# Designing a minibinder for a Thermaceae transglycosylase SLT domain-containing protein

How does a small helical protein fit a surface that is partly greasy, partly polar and partly charged? This site on a transglycosylase SLT domain-containing protein from Thermaceae mixes alanines and prolines with glutamines, arginines and an aspartate. A binder has to cover nonpolar patches while leaving polar groups either a partner or access to water.

Target sequence: MSEVNPALARQSCGDCGGRNLAQIVAGALAQAEGMGVPPDLVVALARRESSFNPHVDRVAYALQISSNGATCASGSEIGPLQVKPCAFRQVGMDPTLLLNMPIPARVQYATAAGIRYLAWLRGQFHTWCDVLHAYNRGPTAYRRGERNDAYVGQILAWASEYSELRV

Starting minibinder, 88 residues: LYDELRAFADDPGDTSPFIQRVKRILKDILDLIDHLGALIRKLISLIRAGEPENAHEIRQYREAIAFTYGTIIFELNELIQAFRDHAQ

This is the structural model for those sequences.
Amino acid sequence: MSEVNPALARQSCGDCGGRNLAQIVAGALAQAEGMGVPPDLVVALARRESSFNPHVDRVAYALQISSNGATCASGSEIGPLQVKPCAFRQVGMDPTLLLNMPIPARVQYATAAGIRYLAWLRGQFHTWCDVLHAYNRGPTAYRRGERNDAYVGQILAWASEYSELRV
Amino acid sequence: LYDELRAFADDPGDTSPFIQRVKRILKDILDLIDHLGALIRKLISLIRAGEPENAHEIRQYREAIAFTYGTIIFELNELIQAFRDHAQ
């Protein structure tokens, strides 16, 4: 778990701003300091959330509707992992920094935020299944019983496939 | 050296996938270096002004500098990986 699967390092990420998916994940893991989040889970999440698309071209709008991350506004998701500005704040990252970043740095920063948010959820819930439900529904809604079995099942299945490619 | 590398990276010539990958990574590195320079100049200006109300902005620029530096290191490693992939 200390490094990205080498086979995945060379898989293209169709429209990730010209970056391979493994490049995005590796850079973001370095910025997140490898907080016990499995690289293959991050890859599977990016596939499910964005089909590996960067989604960093509407940062100004996302910041506006979320009051720079003071609120968890629907439709404010940023990056390949679809992270809301409020989640950036939750993990100690400043989403307004994205406005000043070149596009490749935006992708890296937003992906790092998603990885840190997964780690933060993992501190509250003890299985990755629970974490993925909470990622999709929000931790409060998950505690109240809201679930998304199709979302979680697909991500775990893809993560398992990617793990099997590791040597 | 910067000017030579920028000219190479910006040349749109019909090139192999390997060279295209190298140019893309190099262009991003150079853009990050430009951004880092601008951040450092702004940080120095804020510190020299000495205004207490600048403290939040100073922290913001320090944070941006640290992240931009880390992203440059990441891109340098991607450049190395591009050469390793080509050698296979």

All the structures and binding outcomes here come from prediction rather than measurement. The binder meets the target with its second and third helices, and each candidate is compared with the running best, initially the starting design.

1. Is Gln60→Arg deleterious to binding? Prediction: no, it is advantageous. On the binder's third helix, Gln60 only grazes the target's Asp94 and Leu97. The longer, positively charged arginine rests against Asp94 and forms a salt bridge with it, a plausible source of the gain. Elsewhere, binder Thr71 picks up target Gln108, while binder Arg24 leaves target Gly18. Arg60 is carried forward.

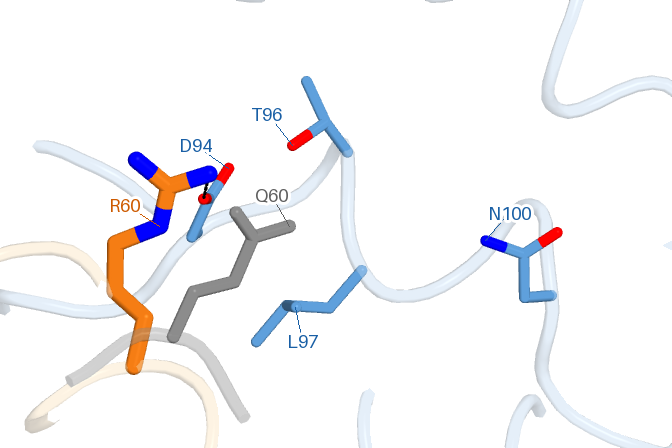
Gln60→Arg, with the old side chain in gray, the new one in orange, and target Asp94, Thr96, Leu97 and Asn100 in blue. In every panel, a dashed line is a polar contact in that particular model; a bond that most other predictions lack is treated as absent in the text.

2. With Glu63→Asp, does the binder hold the target any differently? Prediction: yes, it loses much of its hold. Glu63, on the third helix, lies against target Tyr109 and forms a salt bridge with target Arg116. Aspartate keeps the charge but is one carbon shorter, so reach may matter. The candidate has no reliably modelled placement in which to check this.

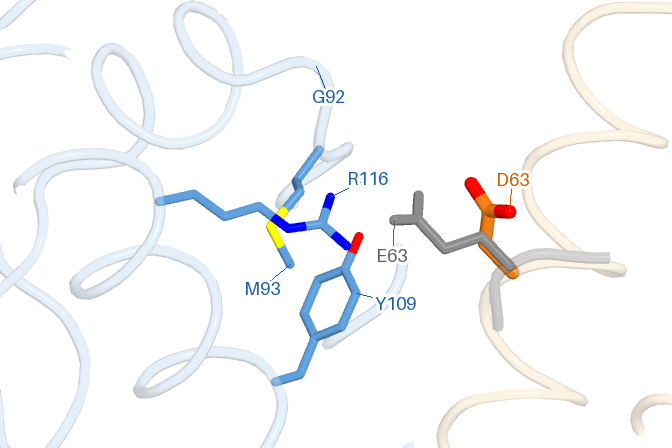
Glu63→Asp beside target Gly92, Met93, Tyr109 and Arg116.

3. What is Thr71→Asn likely to do to binding? Prediction: diminish it greatly. Thr71, midway along the third helix, nestles against target Pro104, Ala105 and Gln108. Asparagine replaces a compact, methyl-bearing side chain with a more polar amide, which probably suits the proline and alanine poorly. Its own contacts remain uncertain.

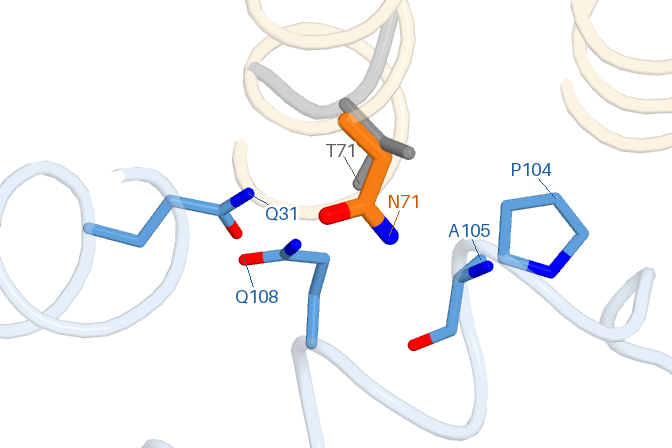
Thr71→Asn, laid onto the earlier design's pose, with target Gln31, Pro104, Ala105 and Gln108.

4. How would we describe the impact of Gly70→Asn on binding? Prediction: strongly negative, most likely. Gly70, on the third helix, makes no consistent target contact, and the candidate cannot be placed with confidence. Lost contacts therefore do not explain the result. There may simply be too little room for a side chain.

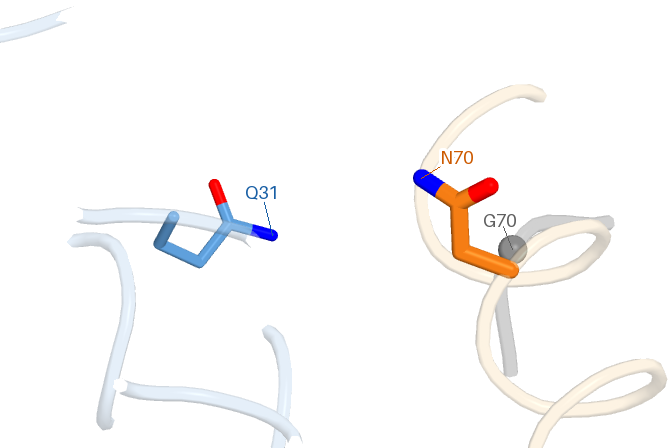
Gly70→Asn near target Gln31.

5. Is Glu78→Asp likely to hurt the interaction? Prediction: yes, badly. Glu78, farther along the third helix, hydrogen-bonds to target Gln23 in the starting design but has no steady partner in the running best. Shortening it leaves the binding arrangement uncertain. The contacts offer no clear reason for so large a drop.

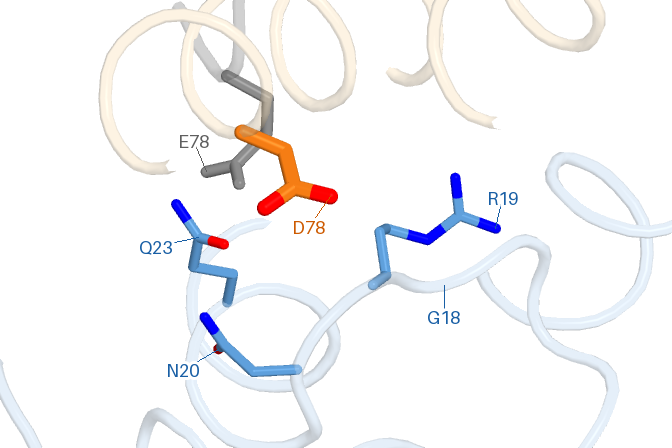
Glu78→Asp with target Gly18, Arg19, Asn20 and Gln23.

6. What does Glu63→Asn do to binding? Prediction: it impairs binding severely. Asparagine lacks both the length and the charge that glutamate brings to target Tyr109 and Arg116, and no dependable complex emerges. Since aspartate also fares poorly, charge alone seems insufficient here, and the position probably needs glutamate's reach.

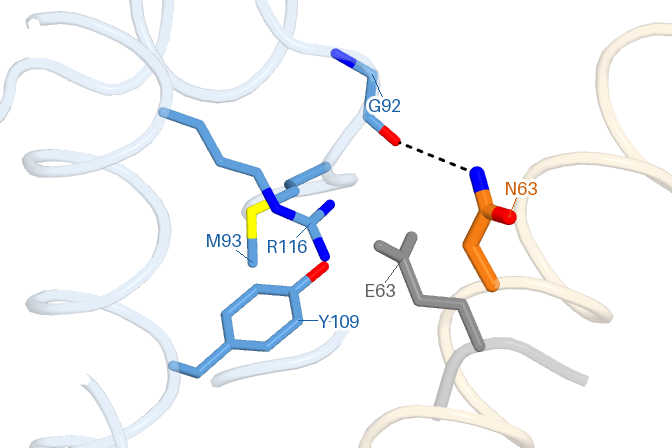
Glu63→Asn with target Gly92, Met93, Tyr109 and Arg116.

7. Is Phe74→Leu deleterious to binding? Prediction: no, it is about neutral. On the third helix, Phe74 covers target Gln23 and Ala26, whereas leucine leans on target Gln108. Binder Asp31 loses touch with target Pro102, and binder Glu75 loses its salt bridge to target Arg19. Leucine's different packing may offset those losses, but the running best keeps phenylalanine.

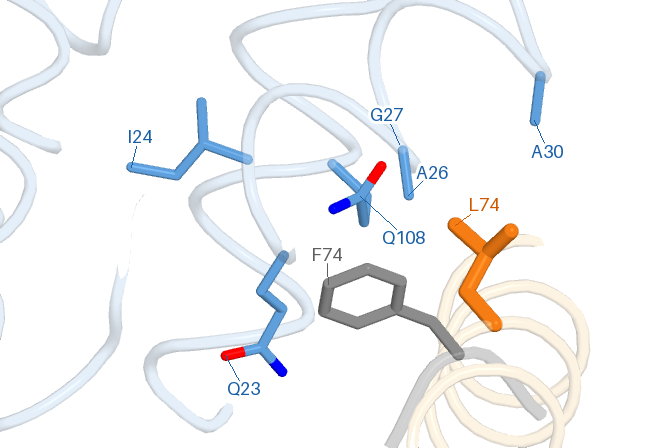
Phe74→Leu among target residues including Gln23, Ala26, Gly27 and Gln108.

8. If we swap in Glu75→Tyr, does the binder's grip change? Prediction: yes, it weakens sharply. Glu75, on the third helix, pairs with the positive charge of target Arg19. Tyrosine is neutral and bulky, so it cannot supply that salt bridge and may also crowd the site. Where this candidate would sit is unclear.

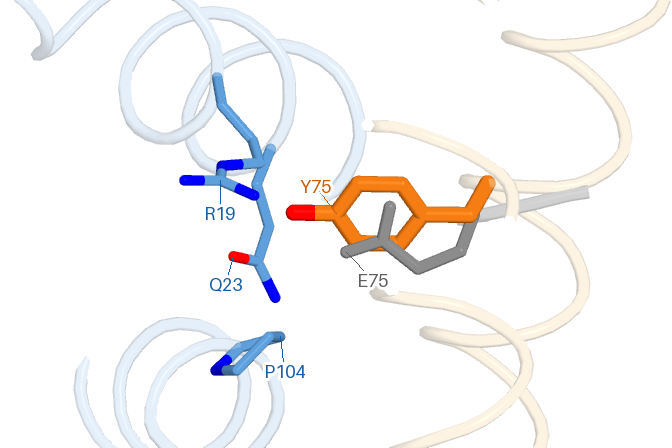
Glu75→Tyr beside target Arg19, Gln23 and Pro104.

9. What is Gly70→Ser likely to do to binding? Prediction: reduce it substantially. Where glycine has no steady contact, serine just brushes target Gln108. Binder Tyr61 gains contact with target Leu97, and binder Phe67 parts from target Met93. These modest shifts hardly explain the drop, but together with the asparagine result it suggests that even a small side chain is unwelcome.

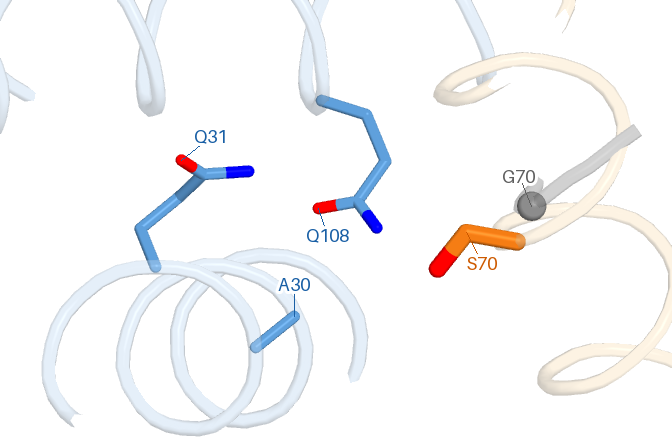
Gly70→Ser with target Ala30, Gln31 and Gln108.

10. What impact does His35→Thr have on binding? Prediction: a very negative one, most likely. His35, on the second helix, lies along the target loop of Asn100, Met101 and Pro102 and hydrogen-bonds to the Asn100 backbone. Threonine is probably too short to reproduce either the bond or the ring's broad contact, though its placement is unresolved.

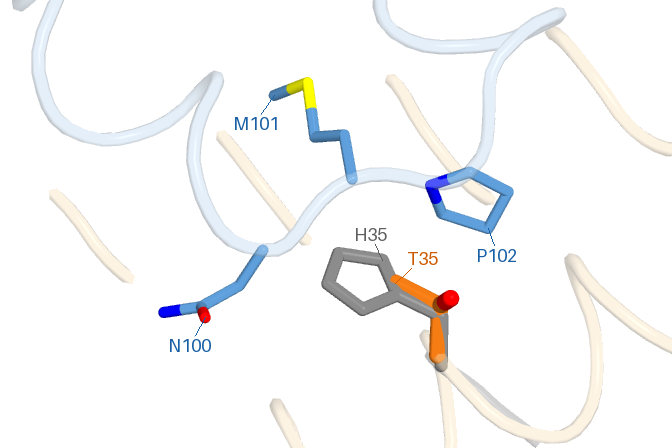
His35→Thr, laid onto the earlier design's pose, with target Asn100, Met101 and Pro102.

11. Would Phe67→Ile hurt the interaction? Prediction: no, it should help a great deal. On the third helix, Phe67 touches target Gln31, Met93, Tyr109 and Ala112, while isoleucine settles against Gln108 and Tyr109. Binder Leu32 now meets target Ala105, binder Tyr61 meets target Leu97, and binder Glu78 forms a salt bridge with target Arg19. In exchange, binder Arg60 loses its salt bridge to target Asp94, and binder Glu63 comes off target Tyr109. The smaller, branched side chain may let both helices seat more comfortably. Ile67 joins Arg60 in the running best.

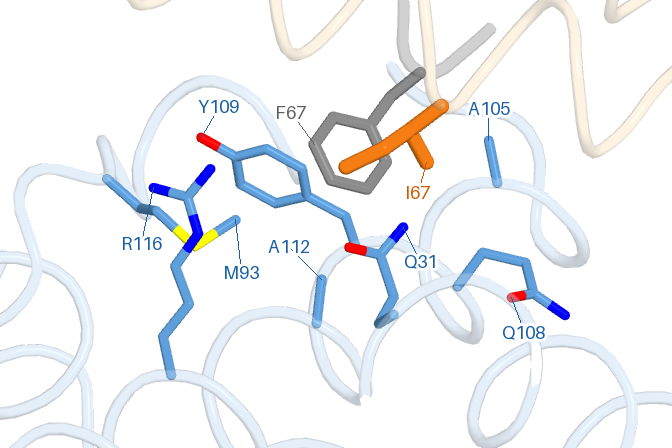
Phe67→Ile among target residues including Gln31, Met93, Gln108, Tyr109 and Ala112.

12. What does Glu75→Ala do to binding? Prediction: it impairs binding. In the running best, Glu75 both pairs with target Arg19 and rests on target Pro104. Alanine, with only a methyl group, keeps no steady target contact, which plausibly accounts for the loss.

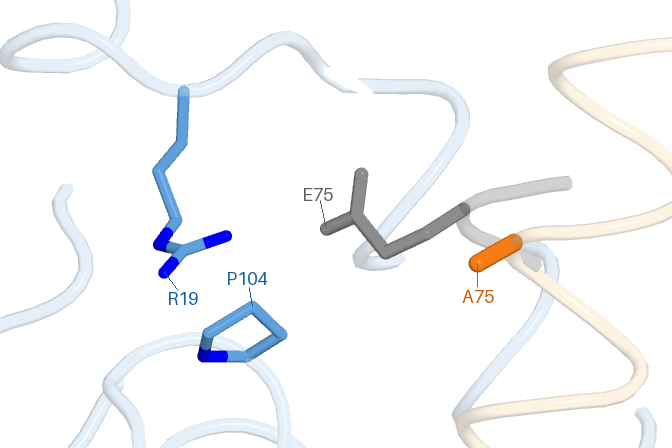
Glu75→Ala beside target Arg19 and Pro104.

13. Is Glu75→Asp deleterious to binding? Prediction: yes, highly. Aspartate preserves the charge that faces target Arg19, yet yields no trustworthy arrangement of the complex. It may fall short of the arginine and strand a charge near target Pro104, which could explain why it costs more than alanine.

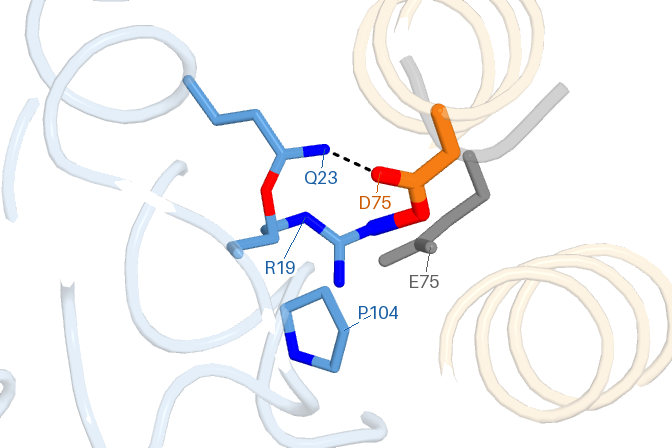
Glu75→Asp with target Arg19, Gln23 and Pro104.

14. With Glu75→Arg, does the binder hold on any differently? Prediction: yes, far less well. The mutation replaces the negative partner of target Arg19 with another positive charge. Repulsion is a reasonable inference, although the new contacts cannot be modelled with confidence. Glutamate stays.

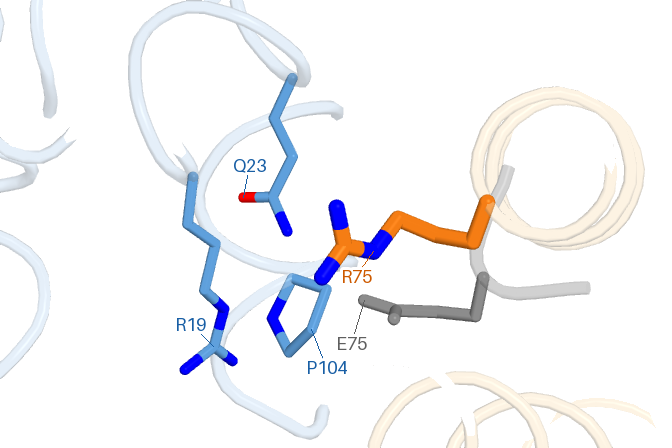
Glu75→Arg near target Arg19, Gln23 and Pro104.

15. What is Asp28→Asn likely to do to binding? Prediction: enhance it. On the second helix, Asp28 forms a salt bridge with target Arg19 and sits against target Pro104. The similarly sized, neutral asparagine keeps the proline contact and gives up the bridge, so contacts alone do not explain the gain. Perhaps an amide is easier to shield from water beside proline, while binder Glu75 still serves the arginine. Asn28 is carried forward.

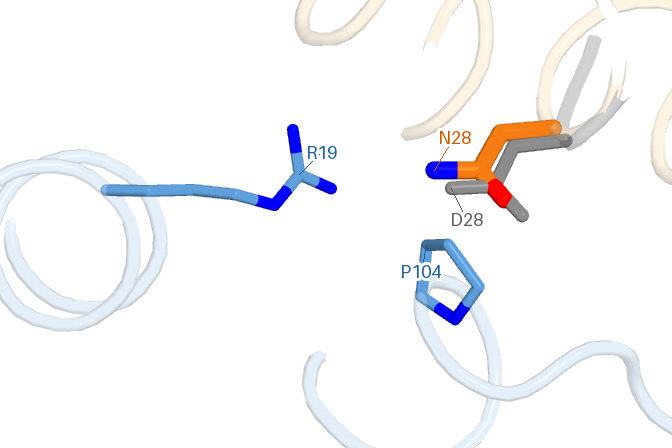
Asp28→Asn beside target Arg19 and Pro104.

The overall best is Asp28→Asn/Gln60→Arg/Phe67→Ile, which has a confidently modelled interface and is predicted to bind far better than the starting design.

Final sequence: LYDELRAFADDPGDTSPFIQRVKRILKNILDLIDHLGALIRKLISLIRAGEPENAHEIRRYREAIAITYGTIIFELNELIQAFRDHAQ

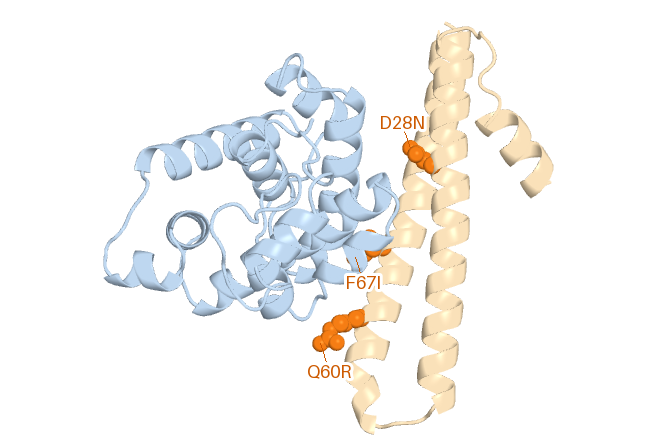
The final complex, with the target in pale blue, the binder in pale orange and the side chains that differ from the start as orange spheres.

What does this target want from a binder? The predictions favor compact packing against its Pro104, Ala105, Gln108 and Tyr109, supplied by binder Ile67 and Thr71, with glycine kept at position 70. Binder Phe74 covers target Ala22, Gln23 and Ala26, although leucine does about as well where it is tried. On the binder's second helix, His35 supplies a ring and a hydrogen bond to the target loop's backbone, Asp31 and Leu32 lie against target Pro102, and a neutral amide is preferred to an acid at position 28.

The predictions also favor full-length glutamates at binder positions 63 and 75, facing target Arg116 and Arg19 respectively, and at 78, whose role is less clear. Arginine is favored over glutamine at 60, though its salt bridge does not persist in the final model. The changes to avoid are shortening those glutamates, removing or reversing the charge at 75, adding a side chain at 70, and putting asparagine at 71 or threonine at 35.